# Exploring a nanobody's interface with acylphosphatase

The target is acylphosphatase (acyP) from Lacticaseibacillus paracasei: MVKLAKQIVVRGRVQGVGFRWATKMIADNLDISGTIENRSDGSVFIQAAGEPLNLAKFVAKVKAGPNPYANVSTYEEQPLEDVPNFRGFQVTG

The starting binder is a nanobody: QVQLVESGGGVVQPGRSLRLSCAASGFTFSSYDMGWYRQAPGKQRELVASISDSGGYTNYADSVKGRFTISRDNSKNTMYLQMNSLKPEDTAVYYCARDLFYSEPGWSDYWGQGTQVTVSS

Predicted starting complex, target first:
Amino acid sequence: MVKLAKQIVVRGRVQGVGFRWATKMIADNLDISGTIENRSDGSVFIQAAGEPLNLAKFVAKVKAGPNPYANVSTYEEQPLEDVPNFRGFQVTG
Amino acid sequence: QVQLVESGGGVVQPGRSLRLSCAASGFTFSSYDMGWYRQAPGKQRELVASISDSGGYTNYADSVKGRFTISRDNSKNTMYLQMNSLKPEDTAVYYCARDLFYSEPGWSDYWGQGTQVTVSS
Repeated sequence: MVKLAKQIVVRGRVQGVGFRWATKMIADNLDISGTIENRSDGSVFIQAAGEPLNLAKFVAKVKAGPNPYANVSTYEEQPLEDVPNFRGFQVTG
Repeated sequence: QVQLVESGGGVVQPGRSLRLSCAASGFTFSSYDMGWYRQAPGKQRELVASISDSGGYTNYADSVKGRFTISRDNSKNTMYLQMNSLKPEDTAVYYCARDLFYSEPGWSDYWGQGTQVTVSS
């Protein structure tokens, strides 16, 4: 199976709105593995790996806001050069 | 198992204040965003206020902004809603929720039994 991996930083109304757990539900439904955490600067950091089509769907849902309370004003991504052996999608911080 | 217990509701006149509390148990409270929802008769539940796991970020519905204040004390596993300048349209059952409720099928929702707030002259 071919997997791609990305790291993602989002900003906006993304903390205190249930962003991380809503994103985990989306990731689990799309068989995306990785991690998600709040950062002290108000951003949310994501590492996500999965099959290319599902990862693209995941990214689209994250950009659109994973629930009605979130608003993503800035989205940045970079490829992960080495794909970690993630066990599911986990909220780490 | 996750338990959320709301308290502090009551019957008050317009312009008065109430403070709601939500006592949490059965999970690591400090790891979760939390929210207050309300539901008036015949209406859908709506998010009133939310707060990040650390307490550093808060959000409010436009209808309550400037009047309501959400807070939390992670050492006591408790979230609060201070409701000032209450209006008849604030009349509802108020629920605290973990994972910030959103009504798509398959989402995991945890909330309490609710506490009634009635604002009437």

Residues are numbered sequentially along each chain, without an antibody numbering scheme. Structures and outcomes alike are computed rather than measured, with each binding change reflecting how a structure prediction model rates that variant's interface.

The site centers on the target's Gln15–Gly18 loop and the following helix, which carries Arg20, Trp21 and Met25. Its Asn67–Tyr69 loop lies alongside. The nanobody's Asp33 (CDR1) and Ser50 (CDR2) hydrogen-bond to the first loop's backbone, while its Asp33 and Asp53 form salt bridges with target Arg20. CDR3 reaches across the helix and both loops.

Each step makes swaps in the reference, the best nanobody so far.

## Step 1: S31R, Y102T, W107Y

What happens when CDR1 gains an arginine and two CDR3 aromatics shrink?

Result: Predicted binding is stronger, and this becomes the reference. Binder Arg31 hydrogen-bonds through its backbone to target Trp21, which serine only grazed. The CDR3 swaps give up contacts with target Pro68, Tyr69 and Met25, suggesting those were dispensable. No single swap can be credited.

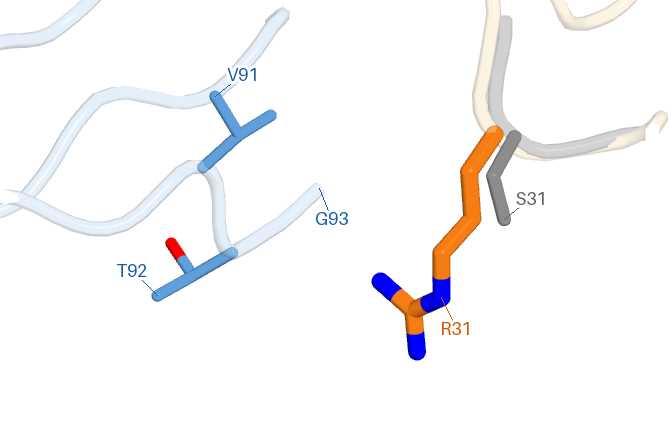
S31R near target Val91, Thr92 and Gly93, with the old side chain gray, the new one orange and the target blue. In every panel, a dashed line is a polar contact in that particular model; the text follows the consensus of the predictions, so the two can differ.

## Step 2: S103P

How does a rigid proline in CDR3 fare?

Result: The modelled interface deteriorates. Proline meets target Pro68, where serine had no lasting contact. Despite other gains, binder Arg31 and Tyr37 lose their hydrogen bonds to target Trp21 and Tyr69, perhaps because the stiffer loop shifts the fit.

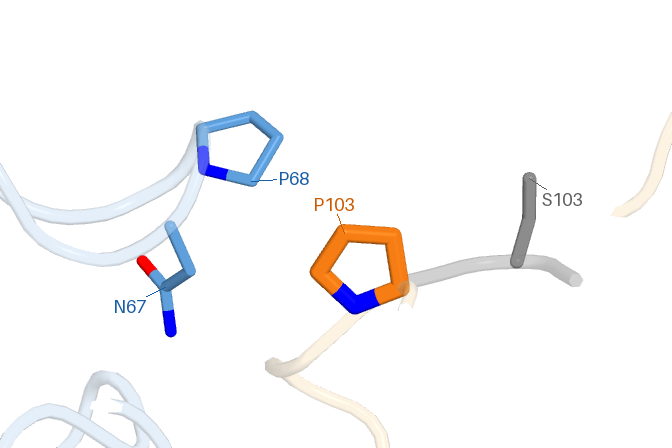
S103P near target Asn67 and Pro68, with the old binder overlaid on the new pose.

## Step 3: R31S, T102F

What if CDR1 regains its serine while CDR3 takes a phenylalanine?

Result: Predicted binding is much weaker. Binder position 31 loses its hydrogen bond to target Trp21, and the new ring only brushes target Tyr69. A poorly buried hydrophobic group may offer little compensation, though either swap could be responsible.

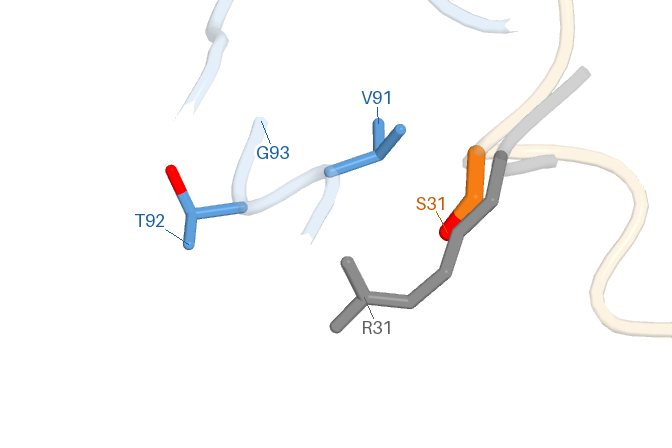
R31S beside target Val91, Thr92 and Gly93.

## Step 4: R31S, G56S, T102Y

What comes of restoring both starting residues and adding a serine in CDR2?

Result: The calculation disfavors this design. Binder Ser31 keeps the backbone bond to target Trp21 this time, and positions 56 and 102 have no stable contact before or after. The contacts do not explain the decline.

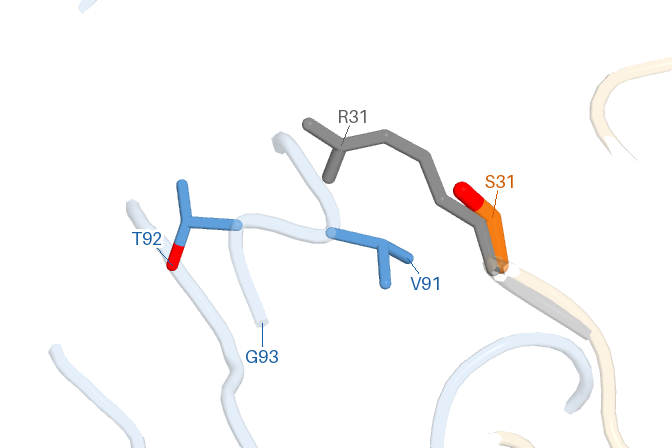
R31S with target residues Val91 to Gly93.

## Step 5: R31S, D33E, T102Y

What if the same reversions accompany a longer acid in CDR1?

Result: The design is predicted to bind far more weakly. Binder Glu33 retains the salt bridge to target Arg20, bonds to the loop backbone and reaches Asn38, but no longer rests against Gly18. Binder Tyr102 meets target Ala22, Met25 and Asn67, while binder Leu100 leaves target Tyr69. The longer acid may fit awkwardly, but its effect is not isolated.

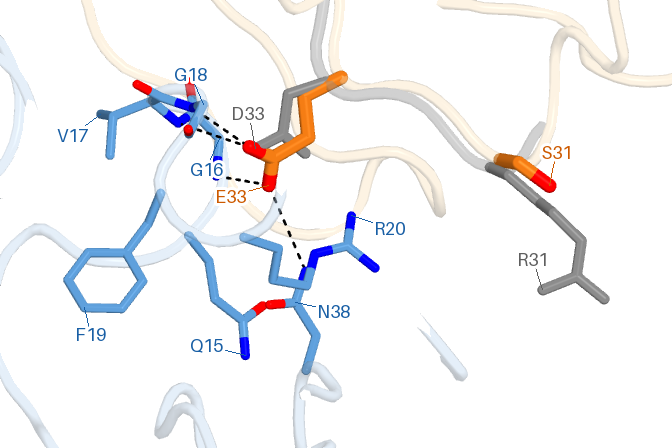
D33E and R31S with target Gln15 to Arg20 and Asn38.

## Step 6: R98K, T102P

How does CDR3 respond to a different positive residue and a proline at 102?

Result: The modelled interface improves slightly, and both swaps enter the reference. Binder Pro102 lies against target Pro68, a nonpolar contact threonine lacked, and binder Asp53 gains a hydrogen bond to target Asn38. Neither residue at 98 steadily touches the target, so any effect there is probably indirect.

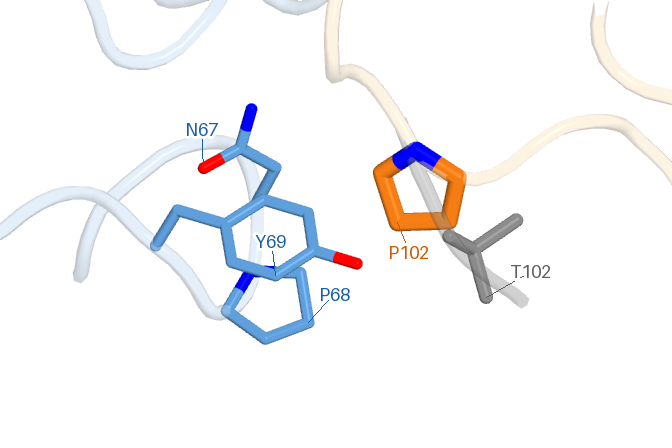
T102P beside target Asn67, Pro68 and Tyr69.

## Step 7: R31N, Y32K, D33S, P102F

What follows from rewriting three CDR1 neighbors and replacing that proline?

Result: Predicted binding is much weaker. The model cannot place this nanobody reliably, so its contacts are unknown. The replaced residues engaged target Val91, Trp21, Gly16–Gly18, Arg20 and Pro68. Removing an acid and adding lysine near that arginine is one plausible cause.

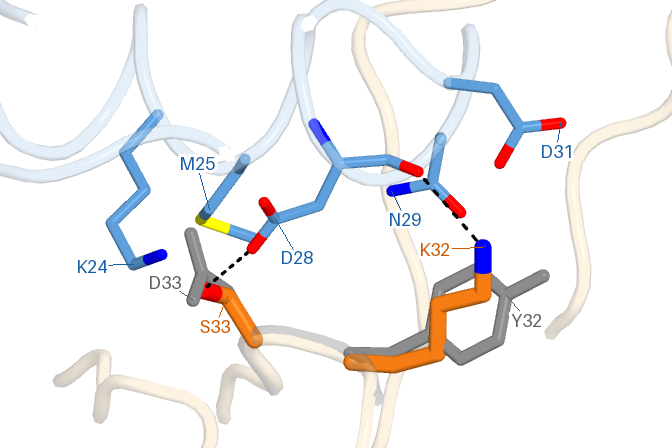
D33S and Y32K with target Lys24, Met25, Asp28, Asn29 and Asp31, the old binder overlaid on the new pose.

## Step 8: F101Y, P102T, S103P

What if the CDR3 proline moves along one place and binder Phe101 gains a hydroxyl?

Result: Predicted binding is essentially unchanged, and the reference stays. Binder Tyr101 keeps the ring's contacts with target Trp21 and Met25, adding Ala22 and a hydrogen bond to the Trp21 backbone. Binder Thr102 meets target Asn67 and Pro68. The added contacts bring no evident net benefit.

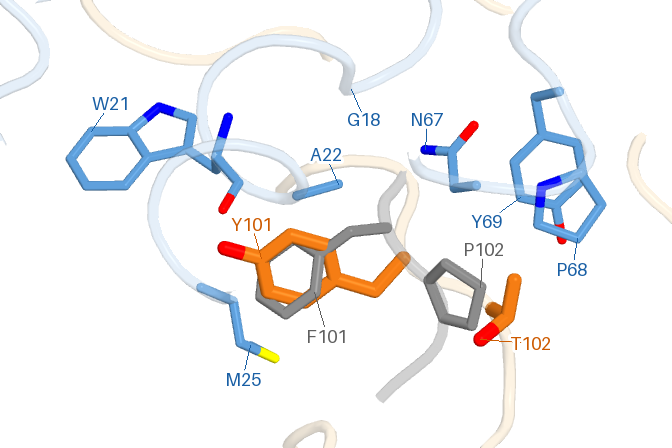
F101Y and P102T among target residues including Trp21, Met25, Asn67 and Pro68.

## Step 9: S54R, P102T

How does a CDR2 arginine combine with threonine at 102?

Result: The modelled interface deteriorates. Binder position 54 finds no steady partner before or after, position 102 leaves target Pro68, and binder Asp53 loses its bond to target Asn38. Undoing the contacts from step 6 may matter, as may the added charge.

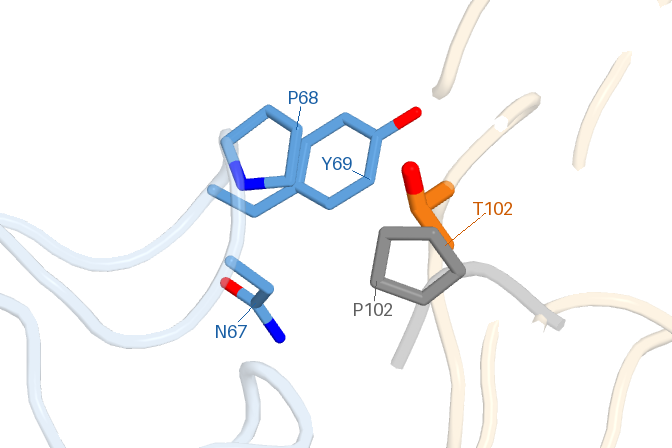
P102T near target Asn67, Pro68 and Tyr69.

## Step 10: R31F, D33Q, I51Q, N59L, F101V

What happens with swaps across all three CDRs?

Result: The calculation strongly disfavors the design. No dependable pose emerges. Neutral glutamine cannot reproduce binder Asp33's salt bridge, and valine offers less surface than the ring that covered target Trp21 and Met25. Both are only possible causes among five swaps.

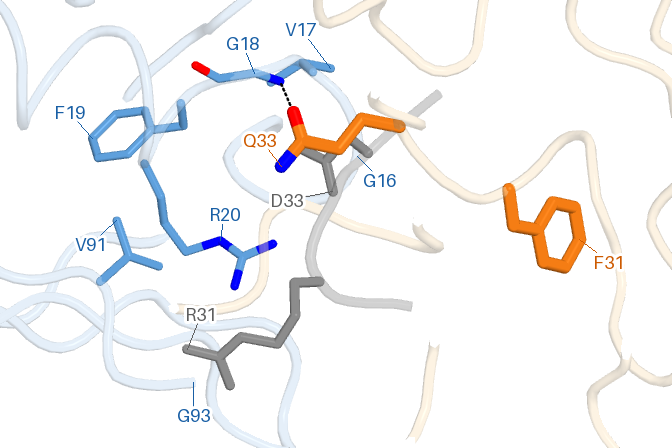
D33Q and R31F with target Gly16 to Arg20, Val91 and Gly93.

## Step 11: S103Y

What does a tyrosine do in place of this CDR3 serine?

Result: The design is predicted to bind more weakly. Unlike serine, tyrosine hydrogen-bonds to the backbone of target Pro66 and Asn67 and leans on Pro68. Other contacts also form, but framework Tyr37 loses target Tyr69, and binder Asp33 stops packing against target Gly18. Similar losses in step 2 suggest these contacts matter.

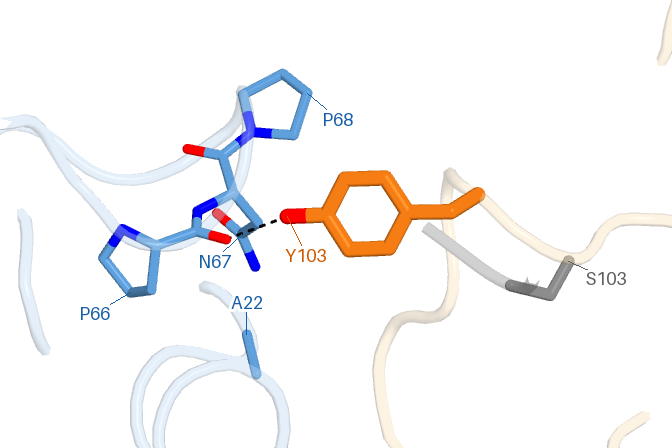
S103Y with target Ala22, Pro66, Asn67 and Pro68.

## Step 12: F101Y, P102I, S103P, S108M, Y110V

How does a broader reworking of CDR3 fare?

Result: It is predicted to bind slightly more tightly and becomes the reference. Binder positions 101 and 102 trade packing against target Trp21, Met25 and Pro68 for glancing contacts, and the other three remain without steady partners. The contacts do not account for the gain.

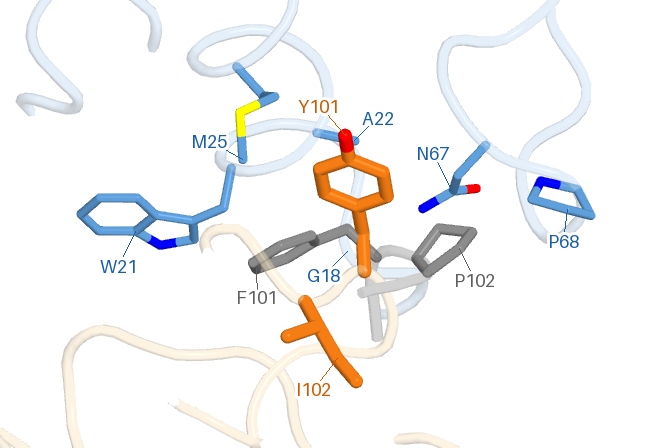
F101Y and P102I among target residues including Trp21, Met25, Asn67 and Pro68.

## Step 13: P103S

What if CDR3 position 103 returns to serine?

Result: Predicted binding is about the same, so proline stays. Neither residue holds a target contact. Proline was disfavored in step 2, so its effect seems to depend on the surrounding loop.

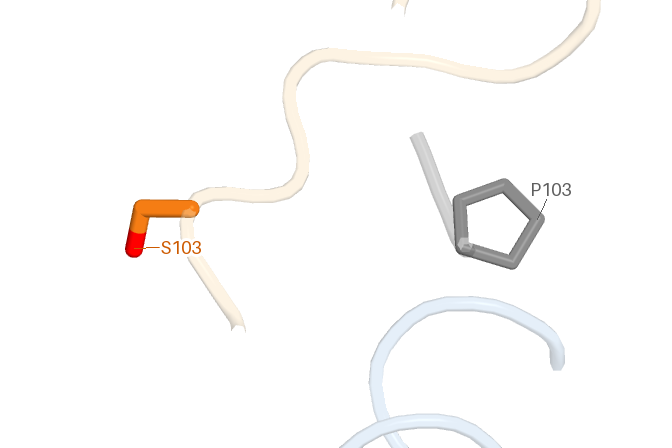
P103S, with the old binder overlaid on the new pose.

## Step 14: S50T

What does an extra methyl group do in CDR2?

Result: The calculation shows no clear preference, and serine stays. Both residues hydrogen-bond to the backbone of target Gly16, suggesting that their shared hydroxyl is the useful feature.

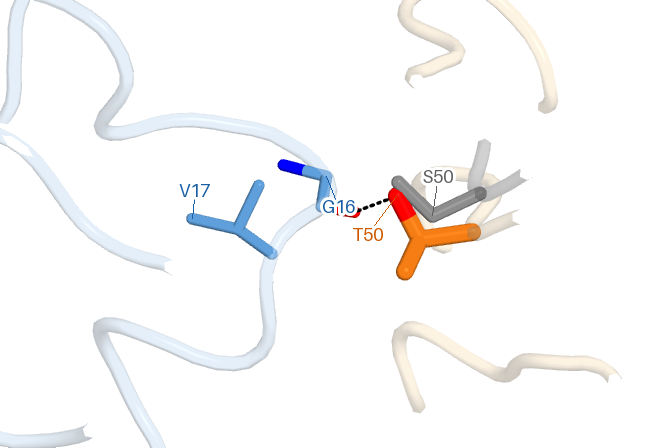
S50T beside target Gly16 and Val17.

## What this target wants from a binder

The best design comes from step 12: QVQLVESGGGVVQPGRSLRLSCAASGFTFSRYDMGWYRQAPGKQRELVASISDSGGYTNYADSVKGRFTISRDNSKNTMYLQMNSLKPEDTAVYYCAKDLYIPEPGYMDVWGQGTQVTVSS

It carries S31R, R98K, F101Y, Y102I, S103P, W107Y, S108M and Y110V. Its predicted binding is much stronger than the starting design's, with moderate confidence in the modelled interface.

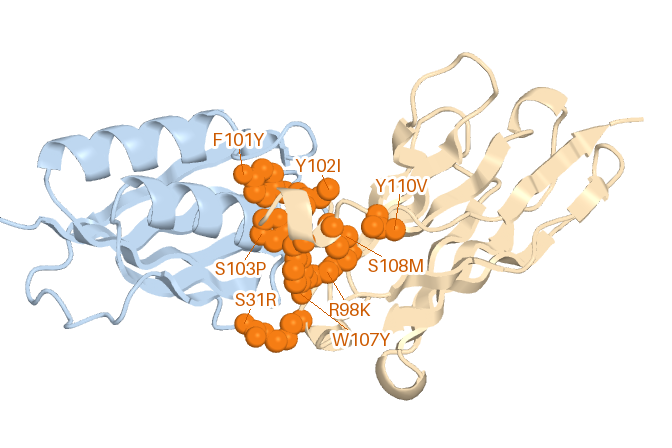
The final complex, with the target pale blue, the binder pale orange and side chains that differ from the start as orange spheres.

The predictions favor a short acid at binder position 33, bonding to the target's Gly16–Gly18 backbone and joining binder Asp53 at target Arg20. They also favor arginine at 31. Every design replacing Asp33 or Arg31 is disfavored, although neither is changed alone. A small hydroxyl side chain suits position 50.

Around this polar center, binder Tyr32 and Asp99 lie against target Trp21, while aromatic Tyr37 and nonpolar Leu47 and Leu100 meet target Tyr69. Binder Tyr57 and Asn59 cover target Gln15 and Arg13, respectively.

Binder positions 101–103 accept several combinations, and extra contacts there do not reliably strengthen predicted binding. The calculations argue against broad changes that remove Asp33, and against CDR3 contacts gained at the expense of the hold on target Tyr69.